# Mutational analysis of a minibinder designed against an extradiol dioxygenase

The target is an extradiol dioxygenase from Pseudomonadota, or possibly one domain of it.

Target sequence: MKKSIAITLPVRDLERSKAFFSALGFSFDPQFGSGHGCGMVVSDDIFVMLCAESFFGTLTRKPMADPRTSTIALLCLFCDSRAEVDAVASKALSLGATLPEDPQDHGFMYQHGFADLDGHMWALTHIEDAPARQPAEYAAVQI

Starting binder sequence: SQPEEVAELYKKVVDMPVDGATIKELEELLEEVKEAARRLDPKFRKHLQIMAFFVLRAIEARQ

In silico complex, binder last:
């Protein structure tokens, strides 16, 4: 059964983070505009809610982890080409992200990534064409 | 307009918890979100569901 998801990430400077992801080519939902949180559209069913730490802290009793020193999650973006993977990684670097690893070419899969301005880890992955229709369960579940 | 109404409601949803809203005020906000969800165009349903989730989380964290 297909689900939708909203992933909530705390950021230290919401305006700066919005500018960063906008420059990477992400759209933001105009209904989710505020100084405390905004909604990045990944696809029709997938949102990343970028939230000021002051707002994020109101949603949980647990202390927030620091993504600059701890890996909290790996957010994998599937890209349409190797060129897109490289372009996004290069653009992220130019905007102040870090590239913790070199790109990895496994033939069937090309992978890169960046740590964003808050240290959240974004993988960038392109799956080379398969000779048959790729099953949803394998490509990290049929999407 | 409905897009502006949704945007204004979202601003309340993310501002009020930061501004120290009480549980009672947040419960009232939740009812406002639920009423909007019943009335507004279905294309805003995901927006209003996310808003309700945020308000409920803010209430829960205060208890």
């Amino acid at each position: 059964m297909k689900k939708s998801i909203a992933i909530t990430l705390p950021v230290r400077d919401l305006e700066r983070s919005k500018a960063f992801f906008s420059a990477l080519g992400f759209s933001f939902d105009p209904q989710f505009g505020s100084g405390h949180g905004c909604g990045m559209v990944v696809s029709d069913d997938i949102f990343v809610m970028l939230c000021a730490e002051s707002f994020f802290g109101t949603l949980t009793r647990k202390p927030m982890a620091d993504p600059r020193t701890s890996t909290i999650a790996l957010l994998c973006l599937f890209c349409d080409s190797r060129a897109e993977v490289d372009a996004v990684a290069s653009k992220a670097l130019s905007l102040g992200a870090t590239l913790p690893e070199d790109p990895q070419d496994h033939g069937f899969m090309y992978q890169h990534g960046f740590a964003d301005l808050d240290g959240h880890m974004w993988a960038l992955t392109h799956i080379e064409d398969a000779p048959a229709r790729q099953p949803a369960e394998y490509a990290a579940v049929q999407i | 307009s409905q897009p502006e109404e949704v945007a204004e409601l979202y601003k309340k949803v993310v501002d009020m918890p930061v501004d120290g809203a009480t549980i009672k005020e947040l419960e009232e906000l939740l009812e406002e979100v639920k009423e909007a969800a019943r009335r507004l165009d279905p294309k805003f349903r995901k927006h209003l569901q996310i808003m309700a989730f945020f308000v409920l989380r803010a209430i829960e964290a205060r208890q």

All structures and binding effects described here are computed, not experimentally observed.

## 1. P3I+K46A

Carrying P3I+K46A, the complex is predicted to be less stable than with the starting design, which remains the incumbent. In binder helix 1, Pro3 makes a backbone hydrogen bond to target Gln31, whereas Ile3 only grazes that residue. In helix 3, Lys46 forms a salt bridge with target Asp45 and a hydrogen bond to the backbone of Asp44, while the short, uncharged Ala46 finds no lasting partner. Either loss could account for the decline.

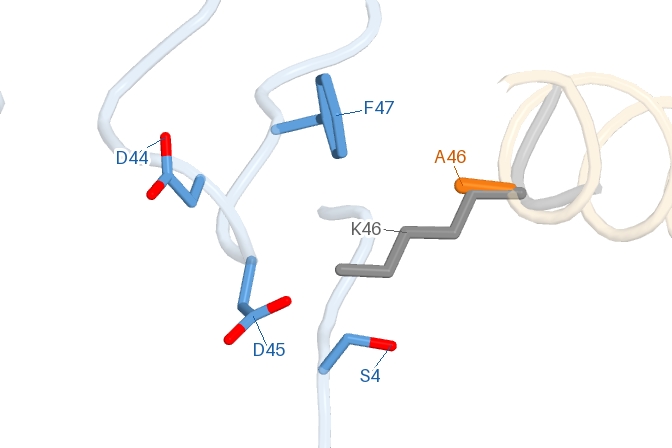
K46A beside target Ser4, Asp44, Asp45 and Phe47, with the old side chain in gray, the new one in orange and target residues in blue. Only one of the repeated predictions is pictured each time, with dashes for its possible hydrogen bonds; the discussion ignores those that don't recur across predictions.

## 2. D15P+R57K

In the model, D15P+R57K renders the binder far less sticky toward the target, and the incumbent stands. Binder Asp15 hydrogen-bonds to target His36, and binder Arg57 lies against target Leu59 and bonds to its backbone. The variant cannot be placed reliably, so its contacts are unknown. Proline lacks both a carboxylate and a backbone amide hydrogen and may distort helix 1, although Lys57 could also contribute.

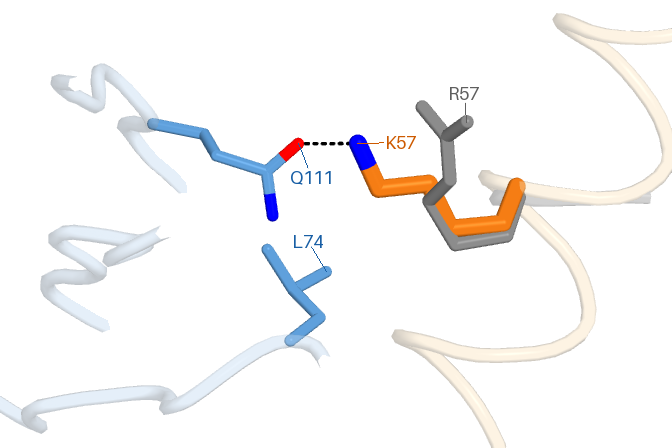
R57K with target Leu74 and Gln111, the old binder superimposed on the new pose.

## 3. Y10F+K11E+F54Y

The Y10F+K11E+F54Y variant is predicted to bind better and becomes the incumbent. Binder Phe10 gives up the tyrosine's hydrogen bond to the backbone of target Gly37 but still rests against Phe32, Gly33, Ser34, Gly37 and Met49. Binder Tyr54 preserves the ring's contacts with target Met49, Phe55 and Leu59, and adds packing and a hydrogen bond to Thr8.

Binder Glu11 only brushes target Ser34, where Lys11 has no persistent contact, and binder Lys46 loses its bond to target Asp44. A hydroxyl may be more useful at position 54 than at 10, but the mutations are not tested separately.

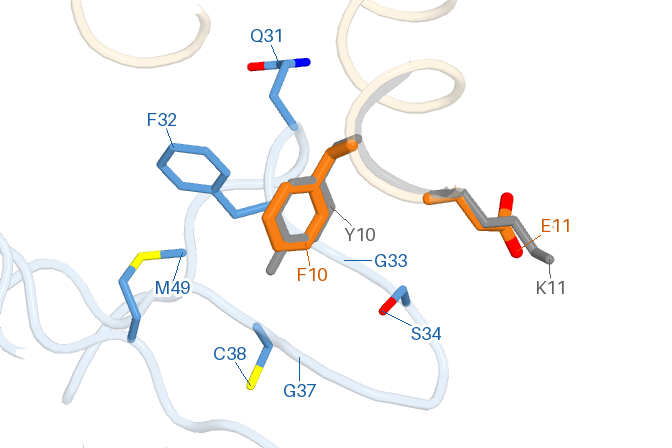
Y10F+K11E among target Gln31, Phe32, Gly33, Ser34, Gly37 and Met49.

## 4. H47Y+I50T

With H47Y+I50T, the modelled complex appears less stable than the incumbent, so neither mutation is retained. In binder helix 3, Tyr47 reproduces the histidine's hydrogen bond to target Asp29 and its packing against Asp29, Gln31 and Phe32. Binder Thr50 still meets target Phe32 but, unlike isoleucine, misses Ala6. A smaller, more polar side chain on this nonpolar patch is a plausible cost, which closer contact between binder Glu11 and target Ser34 does not offset.

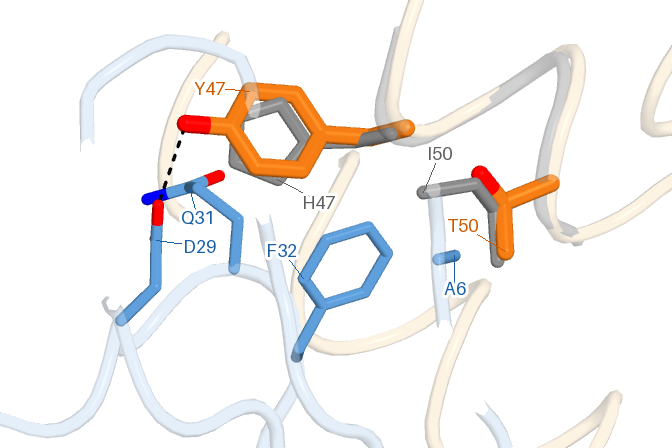
H47Y+I50T with target Ala6, Asp29, Gln31 and Phe32.

## 5. F10G+E11A

F10G+E11A is computed to make the binder much less sticky, leaving the incumbent in place. Without its ring, binder position 10 loses the target's Phe32–Ser34 stretch, Gly37 and Met49, and merely skims Gln31. Binder Ala11, like Glu11, stays marginal. Elsewhere, binder Val14 and Asp15 pick up target Ser34 and binder Met51 reaches target Phe32, while binder Phe44 leaves target Gln31. The missing aromatic surface probably dominates, and glycine may also loosen helix 1.

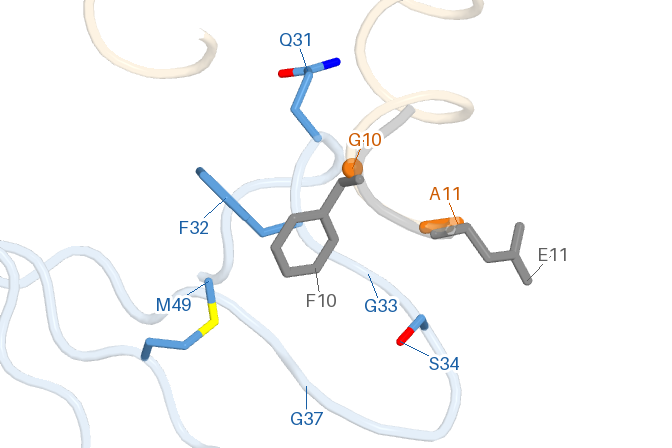
F10G+E11A beside target Gln31, Phe32, Gly33, Ser34, Gly37 and Met49.

## 6. K46L+R57Q

The K46L+R57Q variant is kept as the new incumbent, with better predicted binding. Binder Lys46, which at this stage hydrogen-bonds to target Ser4, gives way to a leucine that nestles against Ser4, Asp45 and Phe47. Binder Gln57 keeps both the packing and the hydrogen bond that arginine makes with target Leu59, so these do not require a positive charge.

Binder Ala7 and Ile50 also gain contact with target Gln31 and Phe47, respectively. Better nonpolar coverage of target Phe47 is a reasonable explanation, though neither mutation is isolated.

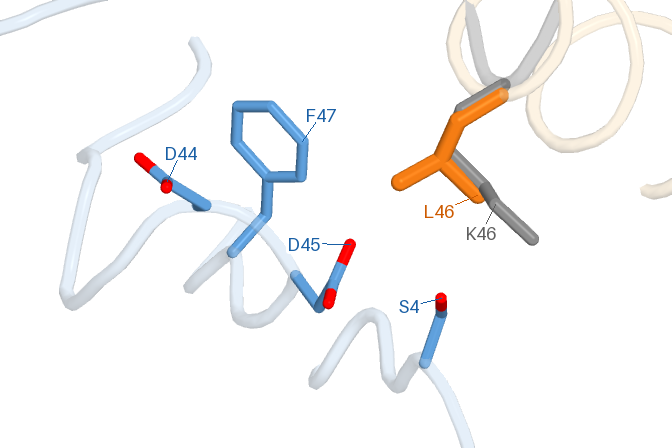
K46L with target Ser4, Asp44, Asp45 and Phe47.

## 7. V6T+V18Q

Carrying V6T+V18Q, the complex is predicted to be about as stable as the incumbent, which is retained. Binder Thr6 sits against target Gln31 as the similarly shaped valine does. Binder Val18 touches target His36, Ser54 and Phe55, whereas Gln18 packs against and hydrogen-bonds to the first two and bonds to the backbone of the third. The new bonds may only repay the cost of desolvating an amide and giving up packing against target Phe55.

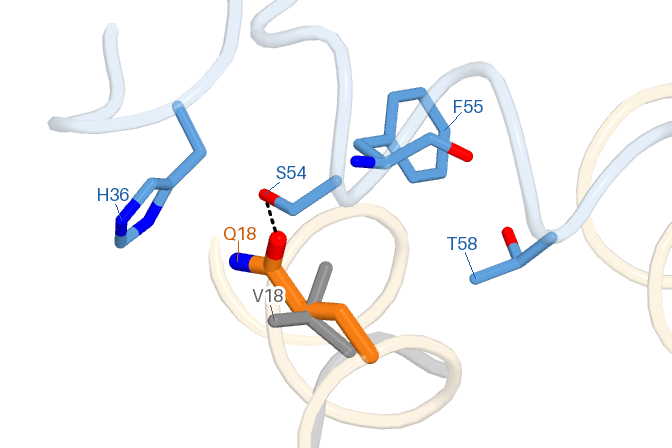
V18Q with target His36, Ser54, Phe55 and Thr58.

## 8. P17D+Y54S

In the prediction, P17D+Y54S leaves the binder far less sticky toward the target, and the variant is discarded. Binder Pro17 rests on target Thr58, while binder Tyr54 spans target Thr8, Met49, Phe55 and Leu59. No dependable binding geometry emerges for the variant. Serine retains a hydroxyl but is presumably too small to cover this largely hydrophobic patch, and the charge on Asp17 may add a penalty.

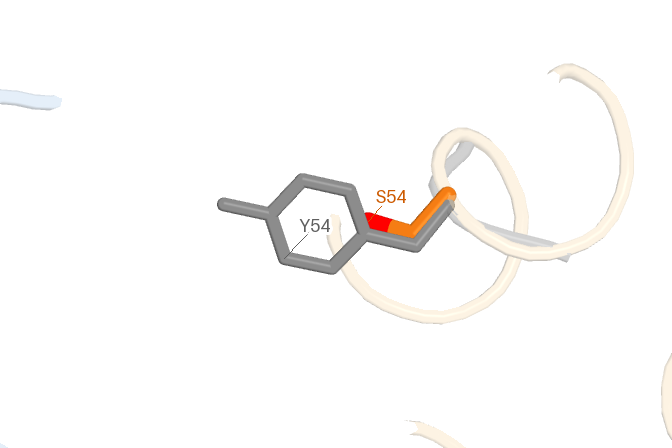
Y54S with the old binder superimposed on the new pose and no target residue near enough to draw.

## 9. L46Y+I50W+Q57G

The L46Y+I50W+Q57G variant is dropped, as it is expected to bind far worse. All three mutations lie in binder helix 3. Tyr46 only grazes target Ser4, abandoning the leucine's contacts with Asp45 and Phe47. Binder Trp50 keeps target Ala6, Phe32 and Phe47 and adds Met49, while binder Gly57 loses the hydrogen bond and close packing with target Leu59. The larger rings may fit poorly together and glycine may weaken the helix, but their shares cannot be separated.

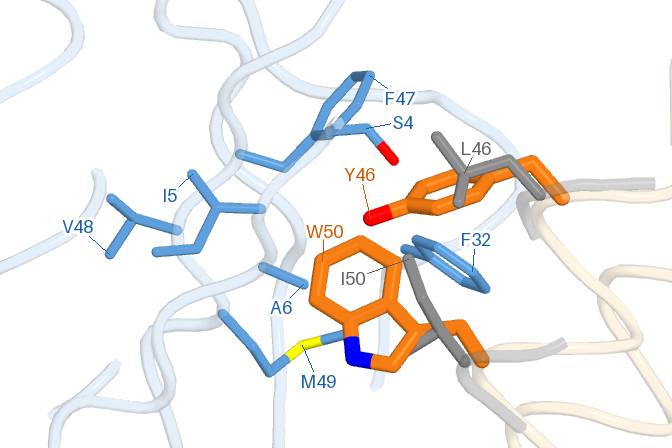
L46Y+I50W near target Ser4, Ala6, Phe32, Phe47 and Met49.

## 10. Y54L+A61E

With Y54L+A61E, the computed complex appears less stable than the incumbent, which stays. Binder Leu54 holds target Phe55 and Leu59 but loses Met49 and Thr8, including the tyrosine's hydrogen bond. Binder Ala61 touches only target Thr60, whereas Glu61 extends along target Leu59, Thr60 and Arg61, forming backbone hydrogen bonds and a salt bridge with the arginine. These polar gains seemingly fail to compensate for the loss of the aromatic side chain.

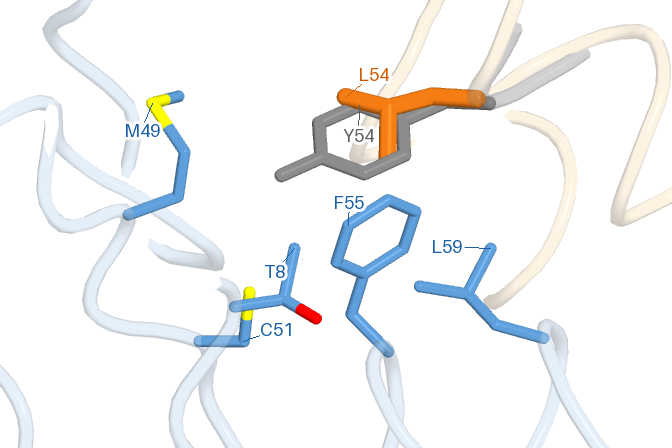
Y54L with target Thr8, Met49, Cys51, Phe55 and Leu59.

## 11. P17L+A58G

In the model, P17L+A58G renders the binder stickier toward the target, and this variant takes over as incumbent. Binder Leu17 exchanges the proline's packing against target Thr58 for glancing contact with Phe55, Thr58 and Leu59. Binder Gly58, like the alanine, scarcely reaches target Thr58 and Leu59.

Elsewhere, binder Pro3 gains a backbone hydrogen bond to target Gln31 and binder Val14 meets target Ser34. Binder Phe10, Asp15 and Val18 lose their links to target Gly37, His36 and Ser54, respectively. The binder may settle differently, but the contacts do not clearly explain the gain.

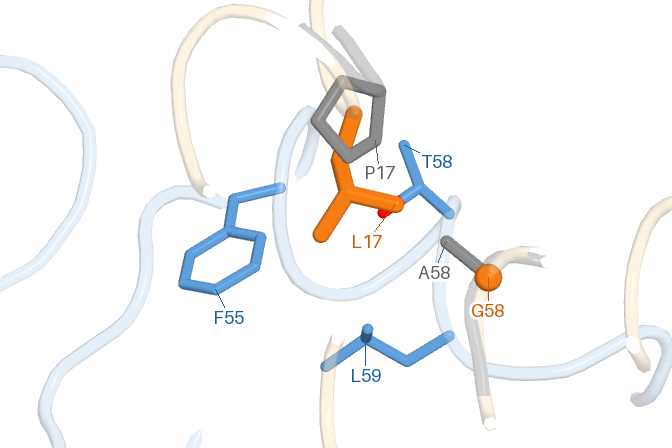
P17L+A58G beside target Phe55, Thr58 and Leu59.

## 12. F10V+Q57F

The F10V+Q57F variant is set aside, with weaker predicted binding than the incumbent. Binder Phe10 covers target Phe32, Gly33, Ser34 and Met49, of which valine keeps only Phe32. Binder Phe57 still leans on target Leu59 but has no side-chain donor for its backbone.

Binder Leu17, His47 and Met51 gain packing against target Phe55, Asp29 and Phe32, respectively, while binder Pro3 and Ala7 lose their hold on target Gln31. Both mutations remove interactions, so both may contribute.

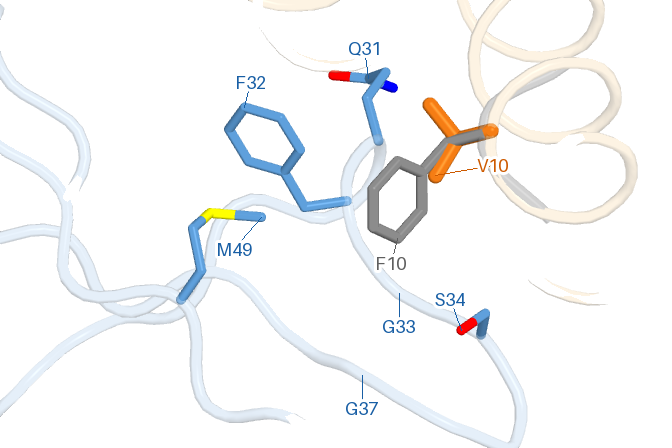
F10V with target Gln31, Phe32, Gly33, Ser34, Gly37 and Met49.

## 13. F10V+Q57Y

Carrying F10V+Q57Y, the complex is predicted to be less stable than the incumbent, and the pair is not adopted. Binder Val10 again reaches only target Phe32. Binder Tyr57 lies against target Leu59, but its hydroxyl does not recover the glutamine's hydrogen bond. The surrounding changes largely repeat those of the preceding variant. Because both variants shrink position 10 and lose the same bond, comparing them does not reveal which cost is greater.

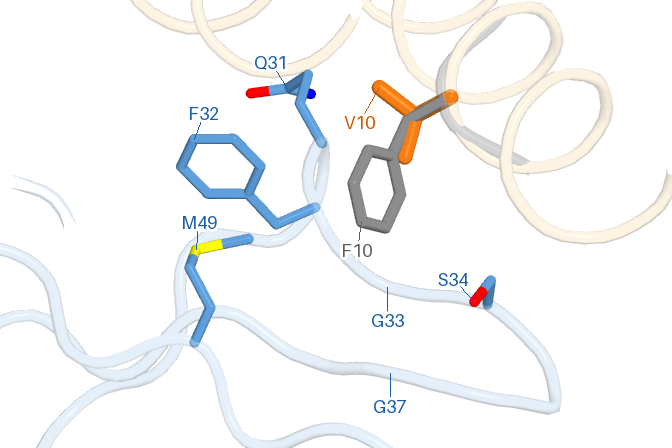
F10V shown against target Gln31 to Ser34, Gly37 and Met49.

## 14. L56R+Q63R

L56R+Q63R is computed to make the binder stickier, and both mutations pass into the incumbent. Binder position 56, in helix 3, makes no sustained target contact as either leucine or arginine. At the binder's C-terminus, Arg63 makes the same backbone hydrogen bond to target Arg61 as Gln63. Direct contacts therefore do not explain the improvement. A more polar binder surface or longer-range electrostatics could be involved.

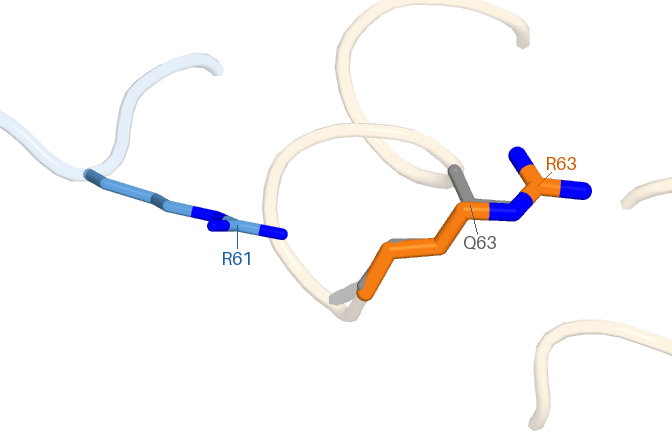
Q63R beside target Arg61.

## 15. F10R+G58L

The F10R+G58L variant is rejected, being predicted to bind far worse. In the incumbent, Phe10 lies over target Phe32, Gly33, Ser34 and Met49, and binder Gly58 just brushes target Thr58 and Leu59. The variant's placement is too uncertain to assign contacts. A charged group is probably unwelcome in the phenylalanine's site, and leucine may crowd the space that glycine leaves open.

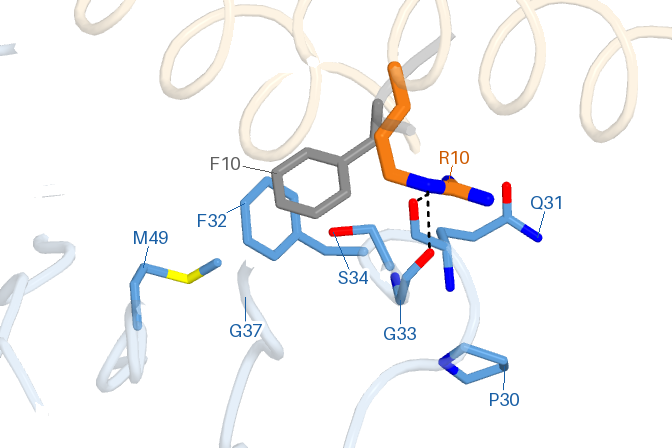
F10R with target Pro30 to Ser34, Gly37 and Met49.

## 16. V18W+F44S+L46K

With V18W+F44S+L46K, the modelled complex appears far less stable than the incumbent, which is unchanged. Binder Trp18 retains target His36 and Phe55 and adds packing and a hydrogen bond to Ser54. Binder Ser44 loses the phenylalanine's contact with target Gln31. Binder Lys46 trades the leucine's packing for the original salt bridge to target Asp45 and bond to the Asp44 backbone.

Binder Pro3 also loses its bond to target Gln31, and binder Tyr54 its packing against target Thr8. The scattered losses suggest a disturbed fit that the new polar interactions cannot rescue.

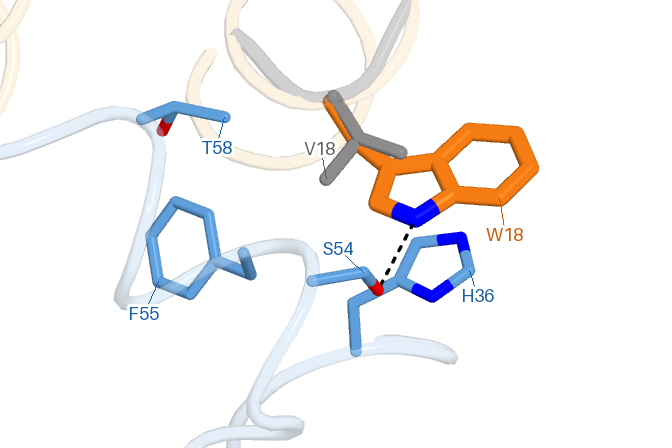
V18W with target His36, Ser54, Phe55 and Thr58.

## 17. F10R+E60L

In the prediction, F10R+E60L renders the binder much less sticky, so the incumbent holds. Binder Arg10 runs along target Gln31 to Ser34 and hydrogen-bonds to the backbones of Gln31 and Gly33, but lacks the phenylalanine's contact with Met49. Binder Pro3, Val6 and Ala7 all disengage from target Gln31. Binder Leu60 keeps the glutamate's backbone hydrogen bond to target Arg61. F10R is the likelier cause, since it accompanies a large decline with different partner mutations.

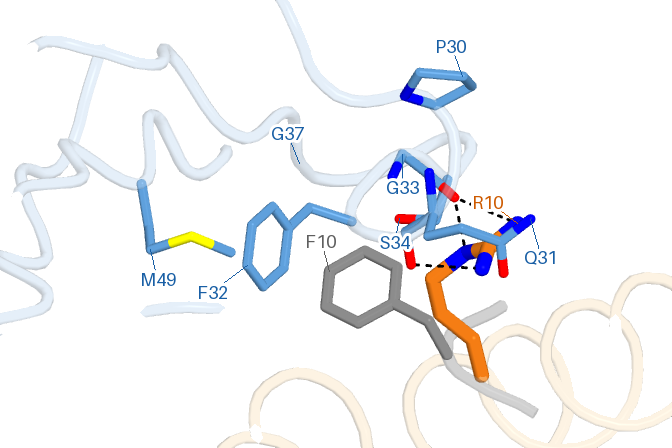
F10R beside target Pro30, Gln31, Phe32, Gly33, Ser34, Gly37 and Met49.

## 18. F10I+Y54W

The F10I+Y54W variant is dropped, with far weaker predicted binding. Binder Ile10 meets target Gln31 and Phe32 but leaves Gly33, Ser34 and Met49. Binder Trp54 keeps target Met49, Phe55 and Leu59 and reaches Phe32, yet forfeits the packing and hydrogen bond with Thr8. Binder Pro3 loses its bond to target Gln31, and binder Val14 its contact with target Ser34. Hydrophobicity alone seems insufficient here, and side-chain shape probably matters too.

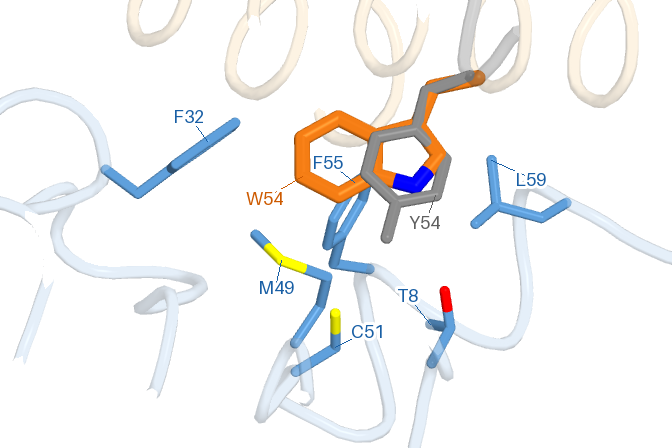
Y54W with target Thr8, Phe32, Met49, Cys51, Phe55 and Leu59.

## Final design and target preferences

The best design overall is variant 14, which carries Y10F+K11E+P17L+K46L+F54Y+L56R+R57Q+A58G+Q63R. It is predicted to bind far better than the starting design, and its interface is modelled with confidence.

Final binder sequence: SQPEEVAELFEKVVDMLVDGATIKELEELLEEVKEAARRLDPKFRLHLQIMAFYVRQGIEARR

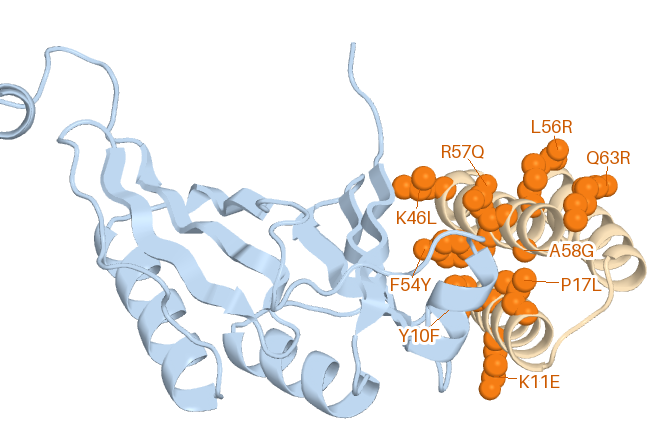
The whole final complex, with the target in pale blue, the binder in pale orange and side chains that differ from the start as orange spheres.

The predictions favor an interface built around two aromatic binder residues, although every preference is inferred from combined mutations. Phe10 covers the target's Phe32–Ser34 loop and Met49, while Tyr54 covers target Met49, Phe55 and Leu59 and hydrogen-bonds to Thr8.

In binder helix 3, they favor medium-sized aliphatic side chains at Leu46, facing target Phe47, and Ile50, facing target Ala6 and Phe32. They also favor a donor such as Gln57 for the backbone of target Leu59. Binder His47 bonds to target Asp29 and joins binder Pro3, Val6, Ala7 and Phe44 around target Gln31. Binder Val14 and Val18 cover target His36 and Phe55, though glutamine appears tolerated at 18. Target Arg61 is held through the backbone of binder positions 60 and 63, with each side chain tried there.

The predictions argue against small, branched or charged residues at binder position 10, and against serine, leucine or tryptophan at 54. They also disfavor variants with bulky rings at 46 and 50, proline at 15, leucine at 58 or no hydrogen bond from 57. Extra hydrogen bonds and salt bridges are not expected to make up for lost aromatic packing.